Side-chain preferences of a minibinder against an archaeal PRC-barrel protein

The binder covered a surface of an archaeal PRC-barrel domain-containing protein where strands, loops and a helix met. Isoleucine and phenylalanine side chains formed a hydrophobic patch there, accompanied by charged residues and accessible backbone groups. All structures and binding outcomes described here were predicted by computation, not measured.

Target sequence: MASFSSEFLKRPVVDTNGELFGLLEEIIIDTKSGQLVELLVDVSKEIDPSKLPWPMADGLCRVPAQEVSRIADRIHLSR

Starting sequence of the 77-residue binder: SEFERRFEKVVKKIAKDPDNEKIIKEAIDLIVEAIEKGLLSDKRIEKKLERAMRKHLSEETYEAMKNLYLNFVKLFQ

On the binder's second helix, Glu21 and Lys25 hydrogen-bonded to the strand backbone at target Ile29 and Ile27, respectively, while Ile28 and Asp29 lay against target Phe4. Binder Asp19, Lys25 and Glu36 formed salt bridges with target Lys32, Glu26 and Arg11, in that order. The fourth helix met target Ser33, Gly34 and Ile71. This design served as the first running best.

1. For predicted binding, Leu68Trp+Phe76Glu was very harmful. The binder adopted a different pose, with residue 68 moving from target Gly34 to Phe4. Residue 76 left target Ile71 for Ile28, Ile29 and Thr31. Added bulk beside the glycine and a charge beside the isoleucine may each have disfavored the original arrangement.

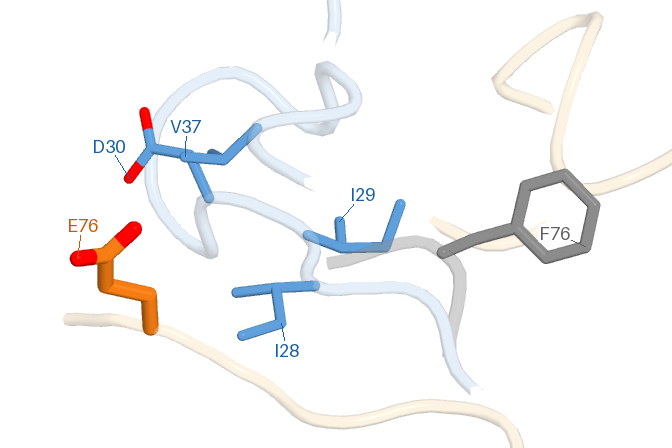
Phe76Glu is shown with the old binder laid onto the new pose, the old side chain gray, the new one orange, and target Ile28, Ile29, Asp30 and Val37 blue. Here and below, any dashes link polar atoms that lie close in one sampled model; the discussion ignores those that don't recur across predictions.

2. Modeled binding by Lys25Leu+Glu36Tyr+Phe76Gln trailed far behind that of the running best. No reliable pose emerged, so the new contacts were unknown. The mutations removed the charges paired with target Glu26 and Arg11 and a hydrophobic partner of target Ile71, any of which could have mattered.

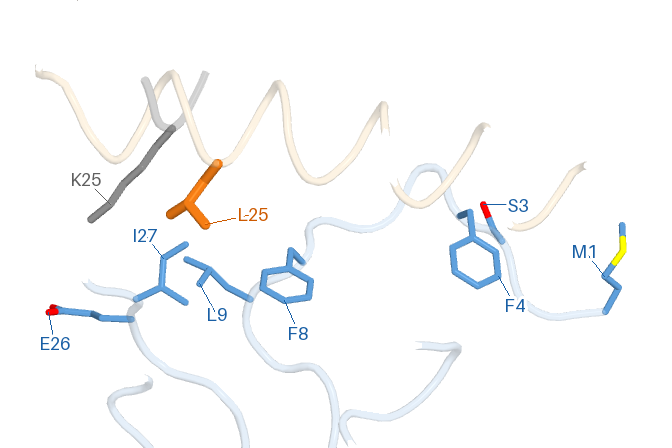
Lys25Leu is shown with target Phe4, Glu26 and Ile27.

3. Glu36Asp+Phe72Asn+Gln77Met seemed strongly unfavorable to predicted binding. The binder again could not be placed with confidence. Aspartate may have been too short to reach target Arg11, and asparagine replaced a ring that had grazed target Phe8 and Ile27. Binder Gln77 had only brushed target Arg70.

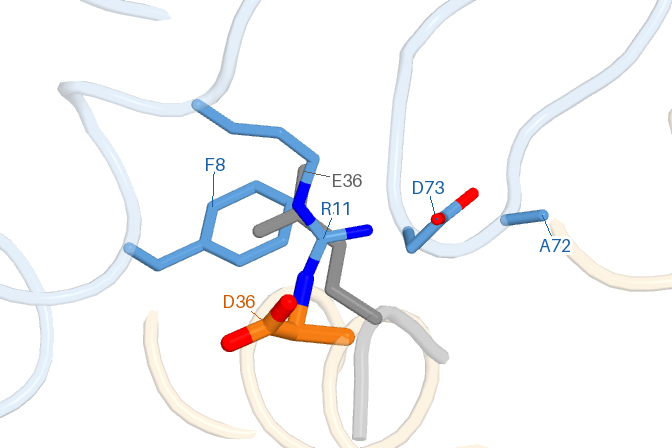
Glu36Asp is shown with target Phe8 and Arg11, the old binder laid onto the new pose.

4. When Asp19His+Ile24His+Val32Tyr was introduced, computed binding declined sharply. Binder His19 contacted target Thr31 and Lys32 but lacked the former salt bridge, and His24 stayed against target Thr31. Tyr32 hydrogen-bonded to target Arg11, which valine had scarcely reached. These contacts did not readily explain so large a decline.

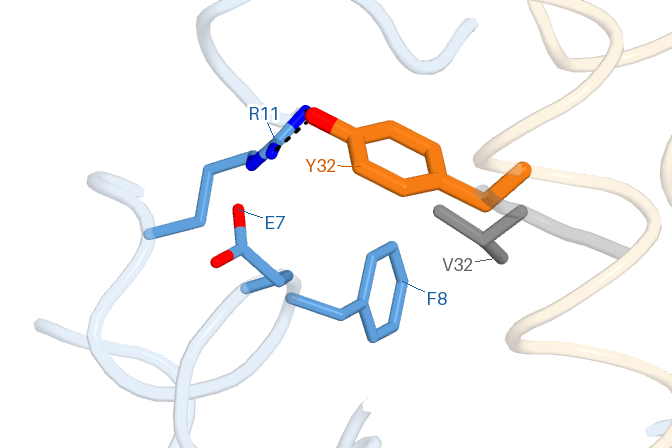
Val32Tyr is shown with target Glu7, Phe8 and Arg11.

5. Once Glu21Val+Lys25Leu was made, the binder was expected to grip the target far more loosely. Val21 only grazed target Thr31, and Leu25 retained packing with target Ile27 alone. Both hydrogen bonds to the strand and the salt bridge to target Glu26 disappeared, suggesting that this stretch needed polar partners despite its isoleucines.

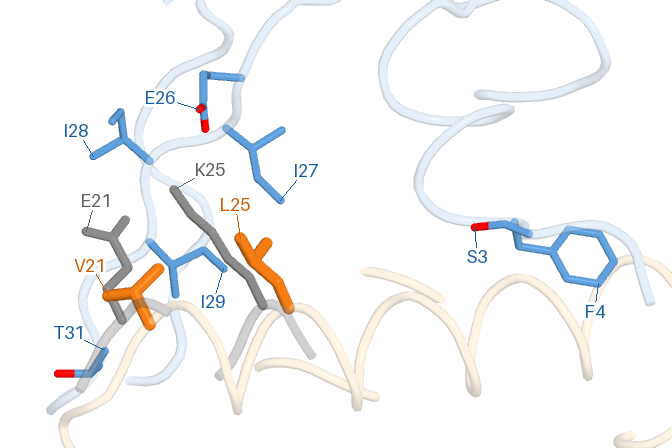
Glu21Val+Lys25Leu is shown with target Glu26, Ile27, Ile29 and Thr31.

6. As a variant of the running best, Lys22Leu+Val32Tyr+Glu36Asp was a weaker predicted binder. Tyr32 rested on target Phe8, but Leu22 lost a faint contact with target Ser3 and Asp36 lost the bridge to target Arg11. The pose shifted, and the unmutated Glu21 and Lys25 of the binder lost their hydrogen bonds to the strand, a plausible source of the decline.

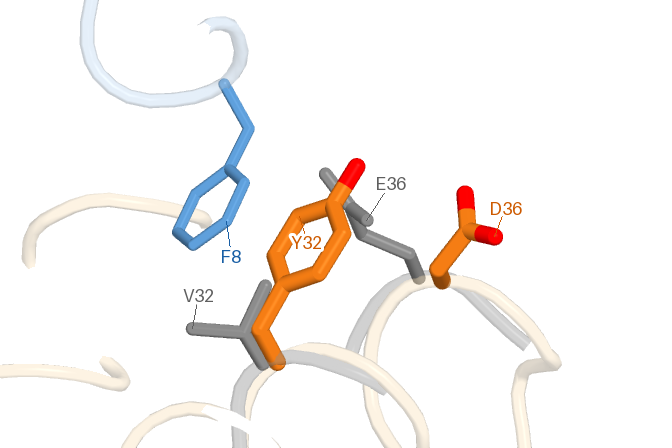
Val32Tyr+Glu36Asp is shown with target Phe8, the old binder laid onto the new pose.

7. For modeled binding, Glu21His+Ala64Ser was harmful. Ser64 turned a marginal contact into hydrogen bonds with the backbone of target Thr31 and Gly34. However, His21 gave up the bond to target Ile29, and binder Lys25 lost its bond to target Ile27. The gains at the loop apparently did not offset the losses at the strand.

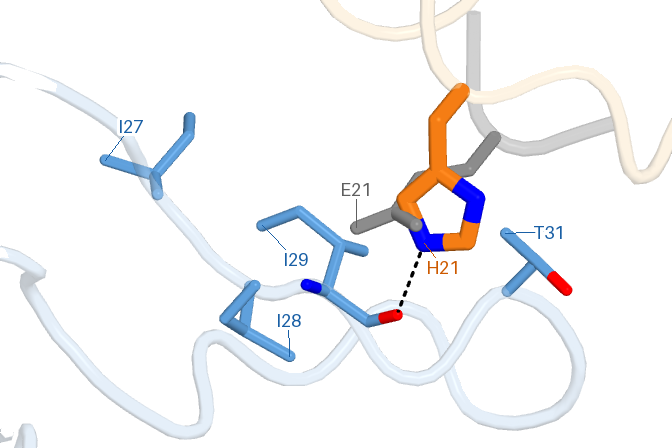
Glu21His is shown with target Ile27, Ile28, Ile29 and Thr31.

8. Predicted binding by Val32Asn+Leu68Gln fell far short of the running best. No dependable pose was obtained. Polar amides had replaced hydrophobic side chains near target Phe8 and Gly34, possibly making those surfaces more costly to bury.

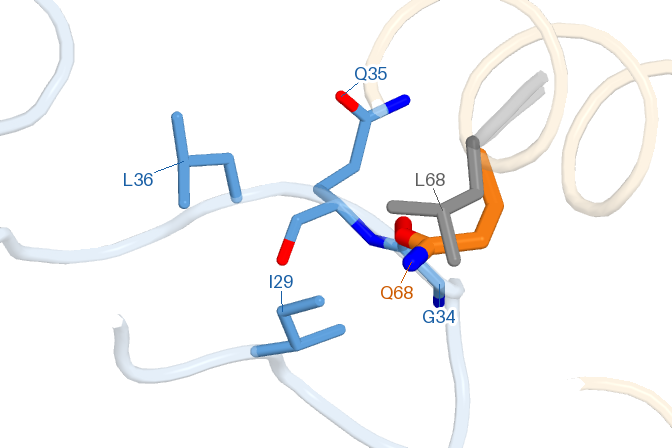
Leu68Gln is shown with target Ile29, Gly34, Gln35 and Leu36.

9. Placed in the running best, Ile24Leu+Lys25Glu appeared unfavorable to computed binding. Leu24 kept contact with target Thr31 and added Phe4, while Glu25 left target Glu26 and Ile27 for Ser5. In the shifted pose, binder Glu21 also lost its bond to the strand. Repulsion from target Glu26 may have driven the movement.

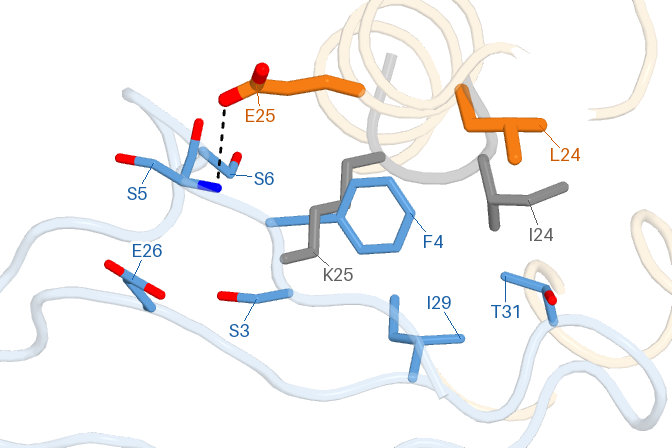
Ile24Leu+Lys25Glu is shown with target Phe4, Ser5, Glu26 and Thr31.

10. With Lys22Glu+Val32Ile+Lys55Glu introduced, predicted binding dropped steeply. Neither glutamate made a lasting contact, though the lysines had offered little or none. Ile32 settled on target Phe4 in a shifted pose that broke the polar bonds of binder Glu21 and Lys25 to the strand. The larger side chain or the altered charge could have caused the shift.

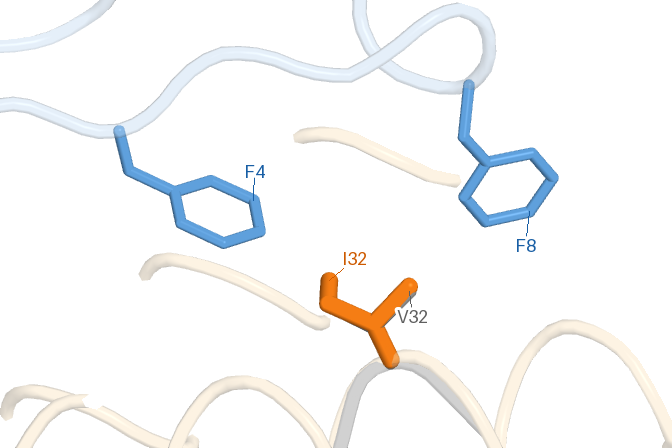
Val32Ile is shown with target Phe4 and Phe8, the old binder laid onto the new pose.

11. Once Asp19Glu+Lys37Glu+Asn71Gln was made, the binder was predicted to grip more tightly, and this variant became the running best. Whereas Asn71 had barely reached target Gly34 and Gln35, Gln71 hydrogen-bonded to the backbone of target Gly34 and Leu36 and lay against Gln35. Its extra methylene probably supplied the reach, although the mutation was not isolated. Binder Glu19 lost the bridge to target Lys32, and residue 37 remained out of contact.

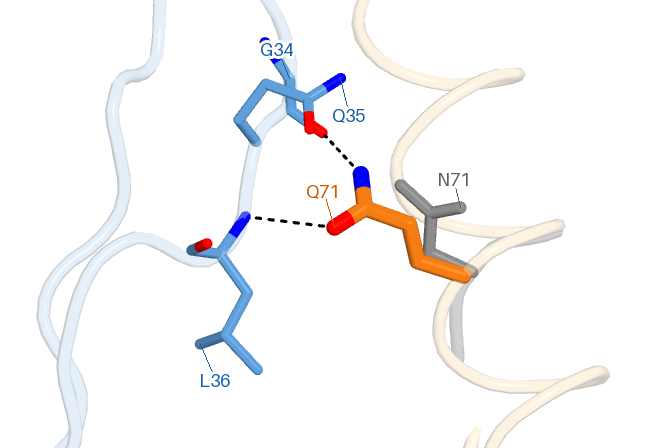
Asn71Gln is shown with target Gly34, Gln35 and Leu36.

12. As a variant of the new running best, Glu60Leu+Leu75Ile was a much weaker binder in the model. Residue 60 stayed off the interface. Ile75 kept its packing and backbone bond with target Ile71 but lost target Val68, while binder Glu21 and Leu68 stopped packing against target Ile29. A β-branched side chain may have fitted this helical position poorly.

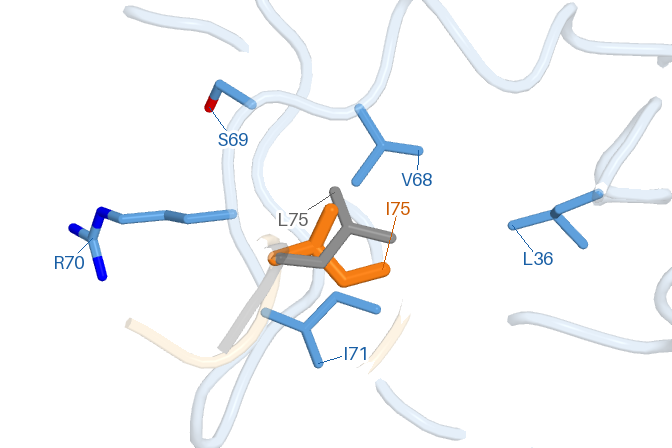
Leu75Ile is shown with target Leu36, Val68 and Ile71.

13. For computed binding, Glu19Ser+Glu36Gln+Phe76Trp was detrimental. Residue 19 still only brushed target Thr31. Gln36 traded the salt bridge for hydrogen bonds to target Glu7 and Arg11, and Trp76 extended beyond target Ile71 to Phe8 and Arg11. The lost charge pair or the bulky indole may have outweighed the broader contact.

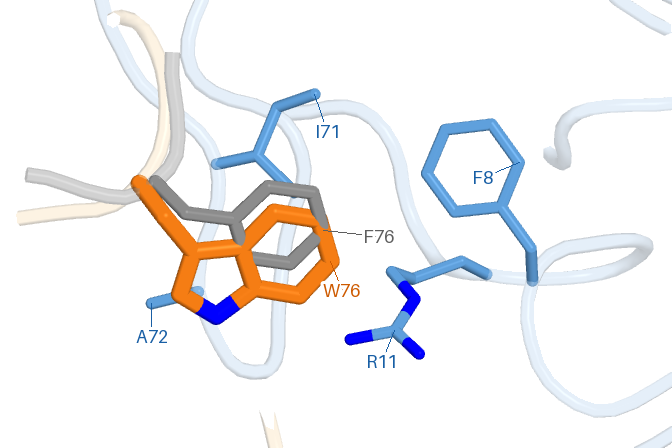
Phe76Trp is shown with target Phe8, Arg11 and Ile71.

14. Predicted binding by Lys25Glu+Val32Leu trailed that of the running best. Leu32 gained packing against target Phe8. Glu25 found target Ser3 and Phe4 but lost the bond to target Ile27 and placed a negative charge near target Glu26, again suggesting a penalty for reversing this charge.

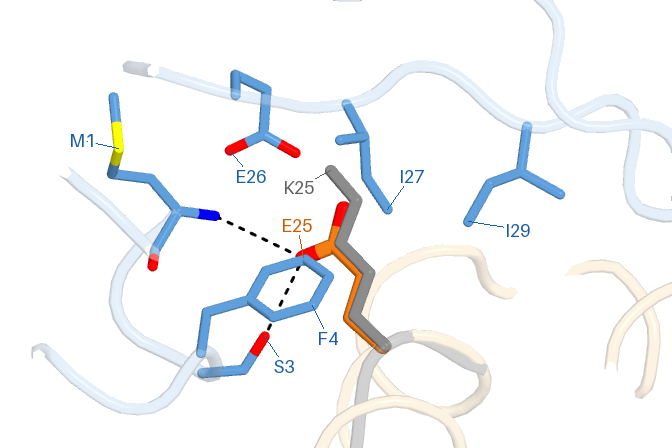
Lys25Glu is shown with target Ser3, Phe4, Glu26 and Ile27.

15. Ala64Ile+Phe72Thr+Leu75Val seemed highly unfavorable to modeled binding. The pose was too uncertain to assign contacts. The mutations added bulk beside the target loop around Ser33 and shrank the side chains that had covered target Phe8, Val68 and Ile71. All introduced β-branching, which might also have destabilized the fourth helix.

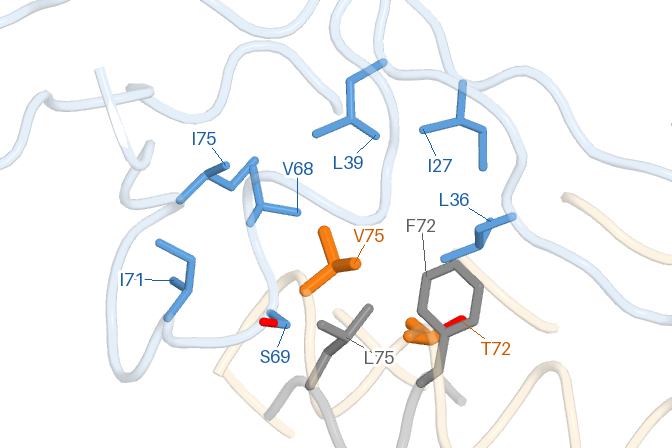
Phe72Thr+Leu75Val is shown with target Ile27, Leu36, Val68 and Ile71.

16. When Glu21Asp+Val32Phe+Glu33Ile was introduced, predicted binding declined greatly. Asp21 kept the charge but lost the bond to target Ile29, presumably for lack of length. Phe32 gained contact with target Phe8 as binder Phe72 lost it, hinting at competition for space, and binder Ile28 came away from target Ile27. Residue 33 remained out of contact.

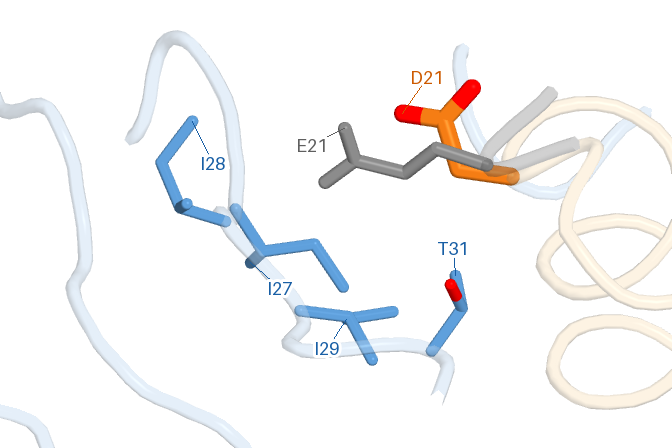
Glu21Asp is shown with target Ile27, Ile28, Ile29 and Thr31.

17. With Lys48Ala+Phe76Met in place, the binder was expected to hold the target more tightly, and this variant became the running best. Met76 preserved packing against target Ile71, which binder Phe72 now joined. Binder Gln71 gained a hydrogen bond to target Gln35, although Leu68 lost a backbone bond to target Gly34. Flexible methionine may have eased the fit, but an indirect effect of residue 48, which made no stable contact, could not be excluded.

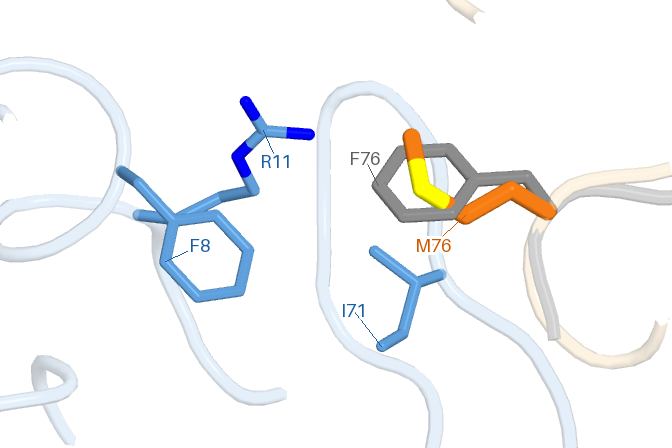
Phe76Met is shown with target Phe8, Arg11 and Ile71.

18. As a variant of that design, Lys25Arg+Glu46Arg was a weaker predicted binder. Residue 46 lay off the interface. Arg25 retained the bridge to target Glu26 but lost lysine's packing and its bond to target Ile27, and binder Phe72 withdrew from target Ile71. Positive charge alone therefore seemed insufficient at position 25.

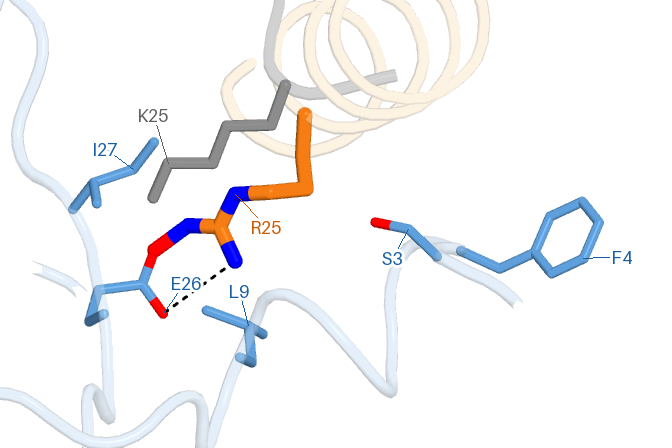
Lys25Arg is shown with target Phe4, Glu26 and Ile27.

The best design overall carried Asp19Glu+Lys37Glu+Lys48Ala+Asn71Gln+Phe76Met. It was predicted to bind far better than the starting design, and its interface was modeled with confidence.

Final sequence: SEFERRFEKVVKKIAKDPENEKIIKEAIDLIVEAIEEGLLSDKRIEKALERAMRKHLSEETYEAMKNLYLQFVKLMQ

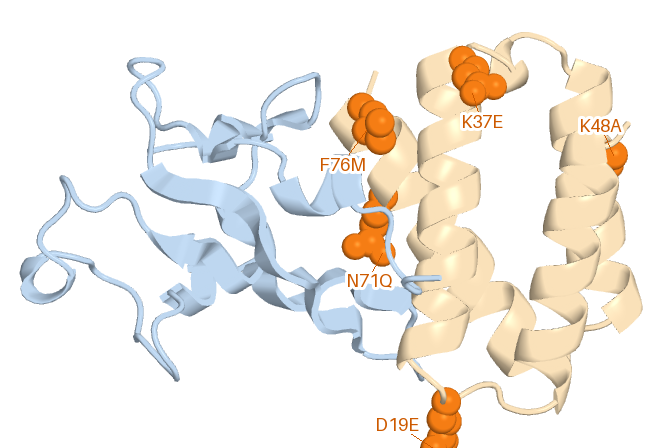
The final complex is shown with the target pale blue, the binder pale orange, and side chains differing from the start as orange spheres.

Because every variant combined mutations, preferences at single positions remained inferences. The predictions favored polar side chains long enough to reach the target's backbone: binder Glu21 for target Ile29, Lys25 for target Ile27, and Gln71 for target Gly34 and Leu36. They also favored retaining the salt bridges from binder Lys25 and Glu36 to target Glu26 and Arg11, whereas the bridge to target Lys32 was dispensable. Binder Ile28, Asp29 and Asn67 contributed contacts but were never varied.

For packing, the predictions favored a modest Val32 beside target Phe8, Ala64 and Leu68 against target Ser33 and Gly34, and Phe72, Leu75 and Met76 around target Ile71. On the binder, they argued against shortening the glutamates at 21 and 36, replacing Lys25 even with arginine, enlarging residue 32, and introducing polar, β-branched or very bulky side chains at the fourth helix's hydrophobic contacts.